Editing a nanobody against a heavy-metal-associated domain

The target is a heavy-metal-associated domain-containing protein from a Candidatus Fermentithermobacillaceae bacterium.

Target sequence: MKTVDLKIKGMGCSHCEKRVADSLRKIGVLESTVSAKTGSARVTFDPAKISVDMLEKAVSDAGYQVIGVSEA

Starting nanobody, numbered sequentially along the chain: QVQLQESGGGLVQPGGSLRLSCAASGRTFGTIEDSWFRQAPGKEREFVAVAHRKYNLTFYADSVQGRFTVSRDDAKNTVYLQMNSLKPEDTAVYYCAIRIRLSSSSTQVYWGQGTQVTVSS

Every structure here is computed, and every effect on binding is a prediction from the modelled interface, not a measurement.

The first variant is H52→Y/T107→P, and its predicted effect is positive. In the nanobody's CDR2 loop, H52 rests against target V52. The longer tyrosine keeps that contact, reaches target S51 and hydrogen bonds to the backbone of V52, although binder L57 slips off target V69 and S70. Position 107, in CDR3, only grazes target D53 either way, so the tyrosine is the likelier source of the gain. Both edits enter the baseline, the best design so far.

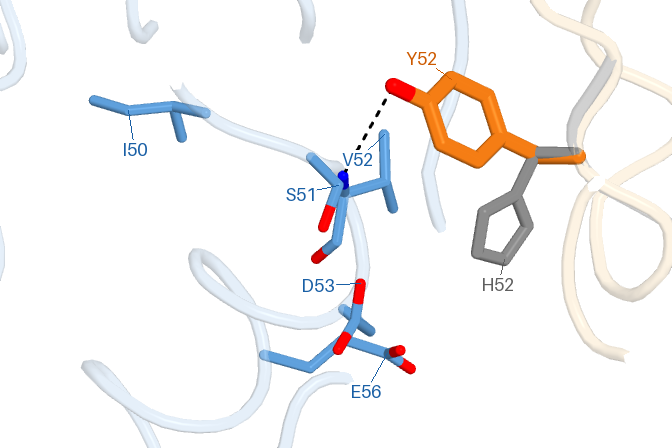
H52→Y beside target S51, V52 and D53, with the old side chain in gray, the new one in orange and target residues in blue. Only one of the repeated predictions is pictured each time, with dashes for its possible hydrogen bonds; the text follows the consensus of the predictions, so the two can differ.

Next comes I32→Y/E33→F/Y52→Q/F59→D, with a strongly negative predicted effect. The model cannot place this nanobody reliably. The edits put bulky rings in CDR1 next to target D53 and S51, remove the ring lying on target V52, and swap the phenylalanine covering target K2, V4 and E71 for an acid. Any of these could be responsible.

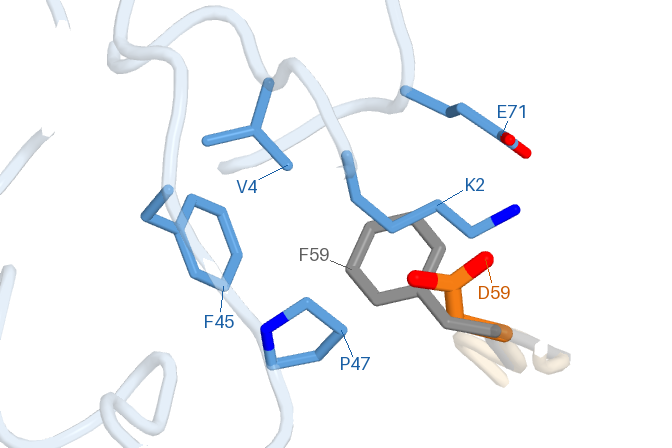
F59→D overlaid on the baseline pose, near target K2, V4 and E71.

For E33→N/R99→G, the prediction is also sharply negative, and the binding pose is uncertain. Binder E33 in CDR1 and R99 in CDR3 only brush target S51 in the baseline, so their contacts do not explain a loss this large. Glycine may leave CDR3 too flexible, but that is a guess.

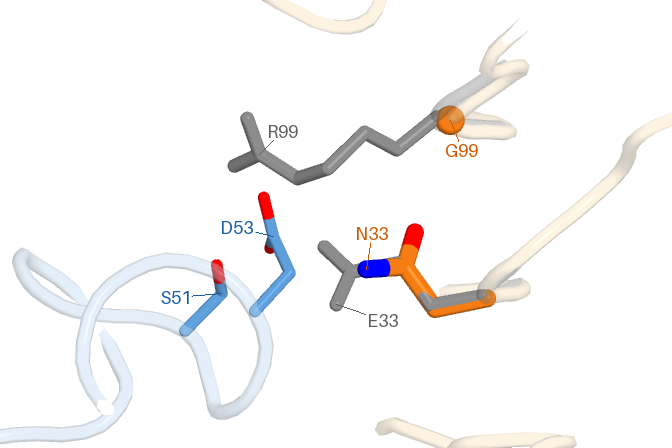
E33→N and R99→G overlaid on the baseline pose, near target S51 and D53.

R101→N/P107→L has a negative predicted effect. In CDR3, R101 forms a salt bridge with target D53, while the shorter, neutral asparagine finds no lasting contact. Leucine at 107 skims D53 much as proline does. The lost charge pair is the most visible explanation, and the baseline stands.

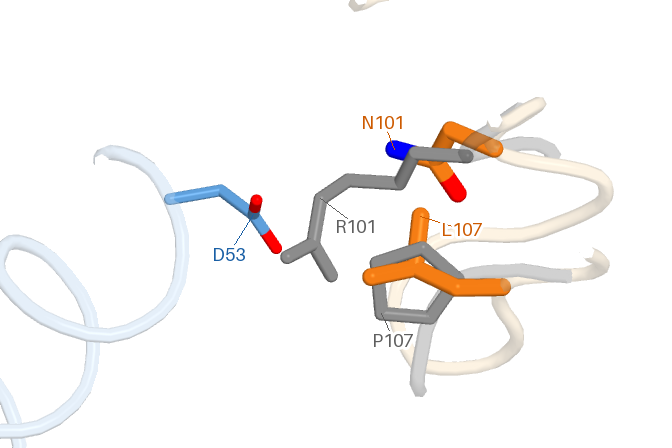
R101→N and P107→L near target D53.

With F59→I/S104→T/S106→G/V109→T, the predicted effect is positive. In CDR2, isoleucine 59 stays against target K2 and E71 but gives up V4. The three CDR3 positions have no stable contact with the target before or after, yet the loop's contacts shift: binder R101 loses its salt bridge, while R99 moves against target D53 and hydrogen bonds to S51. Binder L57 also trades target E71 for V69, and F47 leaves target A48. No single edit can take the credit, and all four are carried forward.

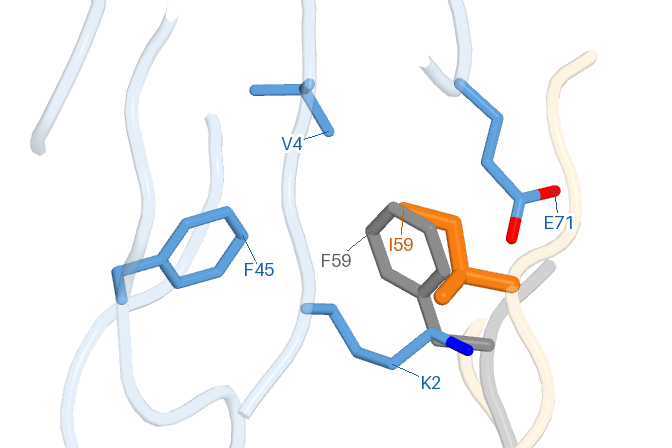
F59→I beside target K2, V4, F45 and E71.

The variant K54→N/Y55→V is predicted to have a large negative effect. These CDR2 neighbors both hold target E56, K54 through a salt bridge and Y55 through a hydrogen bond, and the tyrosine also lies across target V52, G68 and V69. Asparagine makes no steady contact, and valine is too short to do more than graze the patch. Binder R99 loses its hold on target S51 and D53 too, and a new hydrogen bond from binder E33 to S51 apparently cannot compensate.

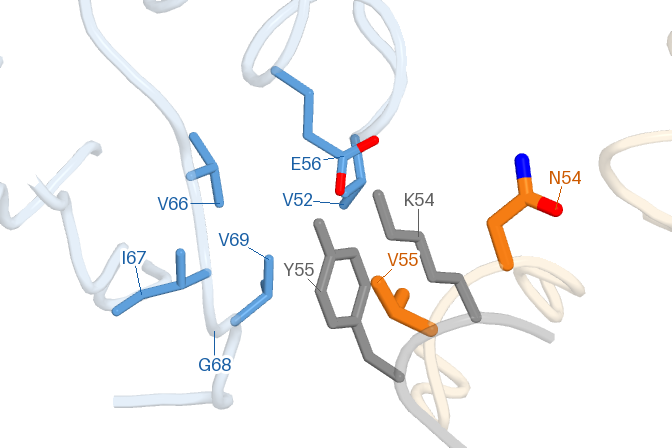
K54→N and Y55→V near target V52, E56, G68 and V69.

Y55→M/I59→D likewise comes out strongly negative, with no dependable pose. Methionine is hydrophobic but lacks the flat ring and hydroxyl that binder Y55 offers to target V52 and E56. Aspartate at 59 might seem a match for target K2, but it also puts a negative charge near target E71 and removes a nonpolar surface.

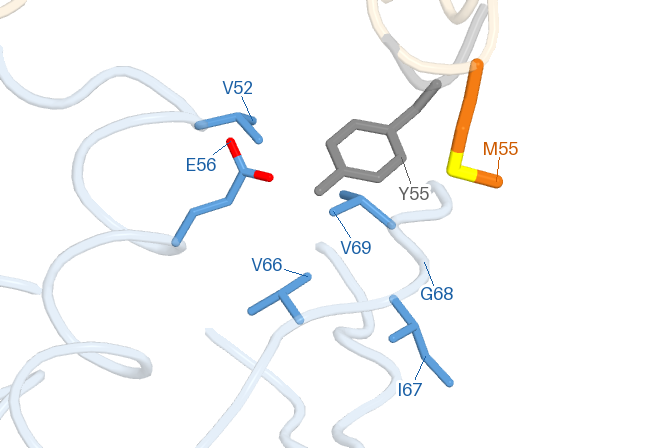
Y55→M overlaid on the baseline pose, near target V52, E56, G68 and V69.

The predicted effect of Y52→L/Y55→L/T58→R/P107→R is heavily negative, and the model settles on no clear complex. Both binder tyrosines touching target V52 become leucines, which cover less surface and cannot bond to target E56. The arginines replace residues near target E71 and D53, but any attraction to those acids is evidently not enough.

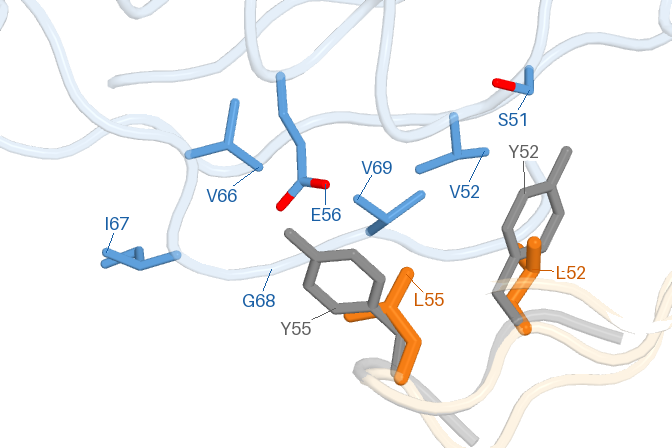
Y52→L and Y55→L overlaid on the baseline pose, around target V52, E56 and V69.

Y52→F/Y55→K gives another large negative prediction, again without a trustworthy pose. Phenylalanine keeps a ring for target V52, and lysine could in principle pair with target E56. However, binder K54 already supplies that charge, and a thin, flexible lysine is probably a poor substitute for a ring spread over target V52, G68 and V69.

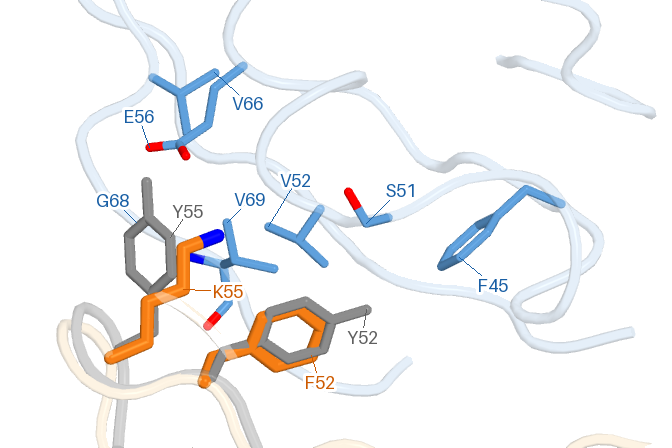
Y52→F and Y55→K overlaid on the baseline pose, around target V52, E56 and V69.

For Y52→I/Y55→T, the predicted effect is strongly negative, and the nanobody's placement is unresolved. Two short, branched side chains replace the binder's rings around target V52. Threonine has a hydroxyl, but holds it so close to the backbone that it is unlikely to reach target E56 as tyrosine does.

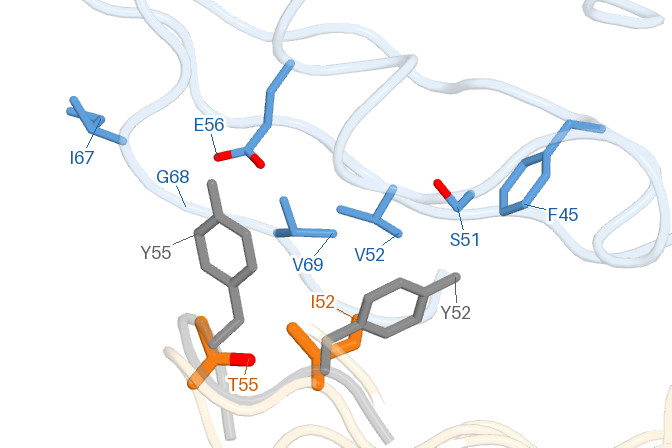
Y52→I and Y55→T overlaid on the baseline pose, around target V52, E56 and V69.

Y52→F/I59→T is negative by a wide margin in the prediction, although the contacts look reasonable. Binder F52 sits on target S51 and V52, while T59 hydrogen bonds to target K2 and touches P47 in place of E71, which binder L57 picks up. Elsewhere, binder D62 loses its salt bridge with K2, and R99 comes off target D53. Those indirect losses may matter more than the new contacts, though either edit could cause them.

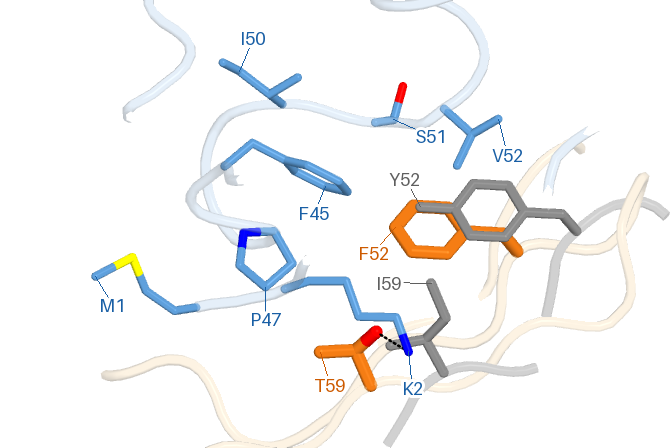
Y52→F and I59→T near target K2, P47, S51 and V52.

L57→P/I59→F has a large negative predicted effect and leaves the pose in doubt. In the baseline, binder L57 lies along target V69 and S70. Proline shortens that side chain and constrains the CDR2 backbone. Since phenylalanine at 59 is accommodated in the starting design, proline is the stronger suspect.

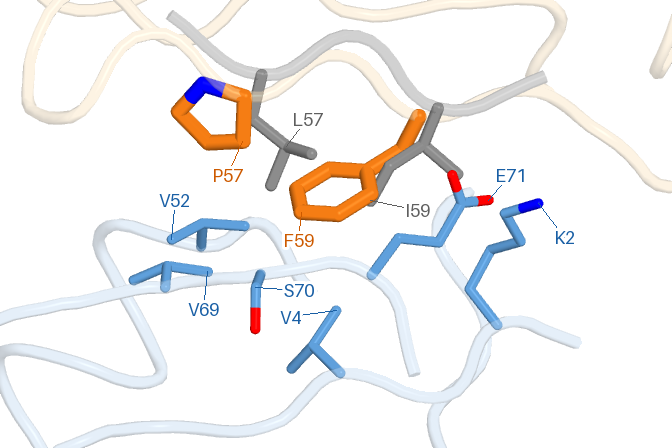
L57→P and I59→F near target K2, V69, S70 and E71.

The CDR1 pair T31→I/I32→L has a positive predicted effect. Position 31 has no lasting target contact with either residue, and leucine 32 leans on target D53 as isoleucine does. The visible change is next door: binder E33 gains a hydrogen bond to target S51, while R99 switches from hydrogen bonding with that serine to resting against it. A small adjustment of the loop may be behind the gain, and both edits join the baseline.

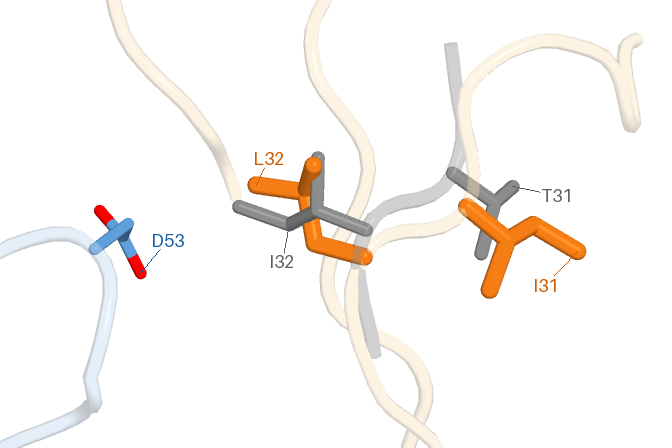
T31→I and I32→L near target D53.

With Y55→F/L57→F/I59→E/R101→W, the predicted effect is steeply negative, and no convincing pose emerges. Phenylalanine at 55 keeps the ring but loses the hydroxyl that can bond to target E56. The other edits add bulk against target V69 to E71, an acid by target K2, and a large ring where binder R101 only skims target D53. With so much changed, the hydroxyl's own worth remains unknown.

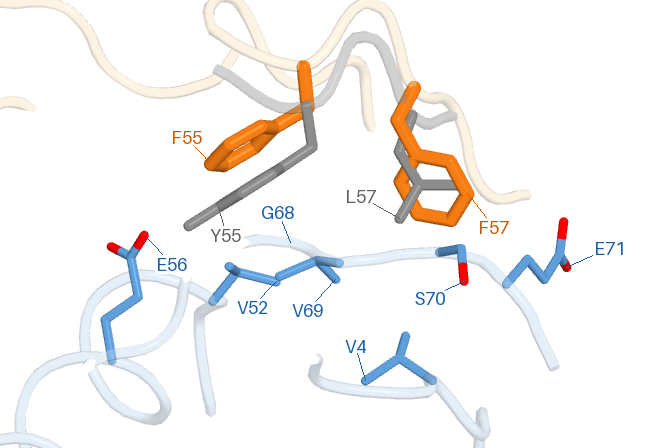
Y55→F and L57→F overlaid on the baseline pose, near target V52, E56, V69 and S70.

K54→Q/R99→Y is strongly negative in the prediction, and its binding mode is unclear. In this baseline, binder K54 forms a salt bridge with target E56 and R99 forms one with target D53. Both replacements are neutral, so this acidic stretch of target helix loses two charge partners at once, which plausibly explains the result.

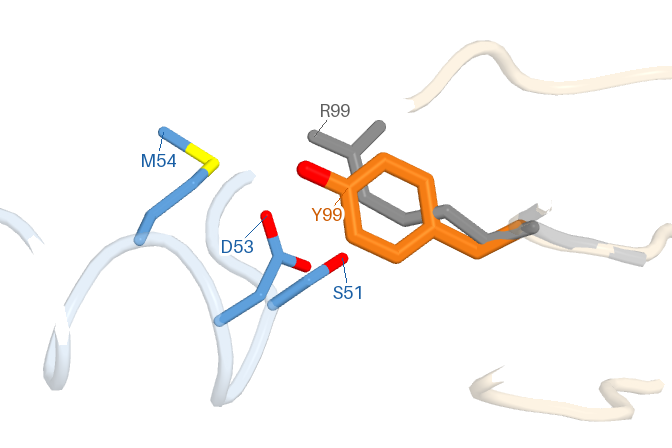
R99→Y overlaid on the baseline pose, near target S51, D53 and M54.

For I59→V/R99→Y, the predicted effect is again large and negative. Binder V59 still touches target K2, and Y99 still lies against target S51, but its contact and salt bridge with target D53 are gone. Binder R101 takes over the bridge, and E33 settles against S51 and away from D53's like charge, yet the design does not recover. This suggests that arginine serves better from position 99, although the smaller valine may share the blame.

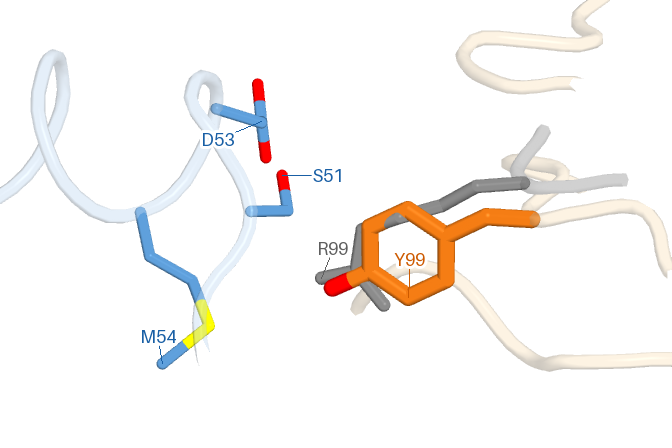
R99→Y beside target S51, D53 and M54.

The best design overall is the baseline reached with T31→I/I32→L, which also carries H52→Y/F59→I/S104→T/S106→G/T107→P/V109→T. Its modelled interface is confident, and it is predicted to be far better than the starting nanobody.

Final sequence: QVQLQESGGGLVQPGGSLRLSCAASGRTFGILEDSWFRQAPGKEREFVAVAYRKYNLTIYADSVQGRFTVSRDDAKNTVYLQMNSLKPEDTAVYYCAIRIRLSTSGPQTYWGQGTQVTVSS

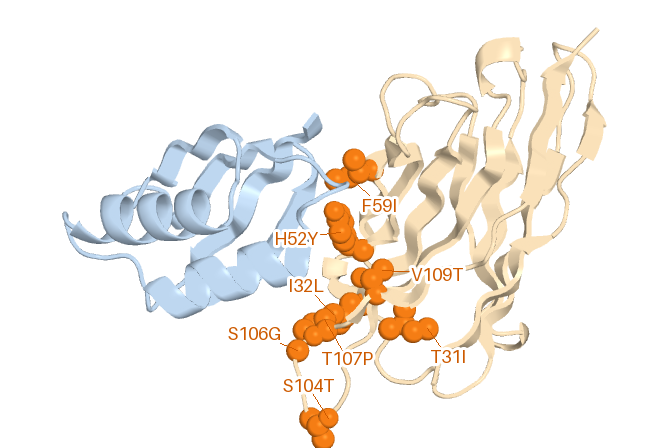
The final complex, with the target in pale blue, the nanobody in pale orange and side chains that differ from the start as orange spheres.

The predictions favor a binder that covers the target's nonpolar patch at V52, G68 and V69 with rings and meets the nearby acids with positive charges. Binder Y55 appears central, spanning that patch while hydrogen bonding to target E56, with Y52 adding a second ring on target V52. Binder K54 pairs with E56, and R99 pairs with target D53, which binder L32 and P107 also flank. Further along, the predictions favor hydrophobic side chains at binder 57 and 59, with leucine along target V69 to E71 and isoleucine against target K2. The framework completes the site, with binder Y60 and D62 holding K2, and F47 and F37 resting on target P47 and A48.

The predictions disfavor replacing either tyrosine, neutralizing binder K54 or R99, putting an acid or a smaller side chain at 59, and placing proline at 57. Every variant changes several residues, so these are patterns across designs and not isolated effects. The favorable variants leave Y55, K54 and R99 in place and make modest changes around them.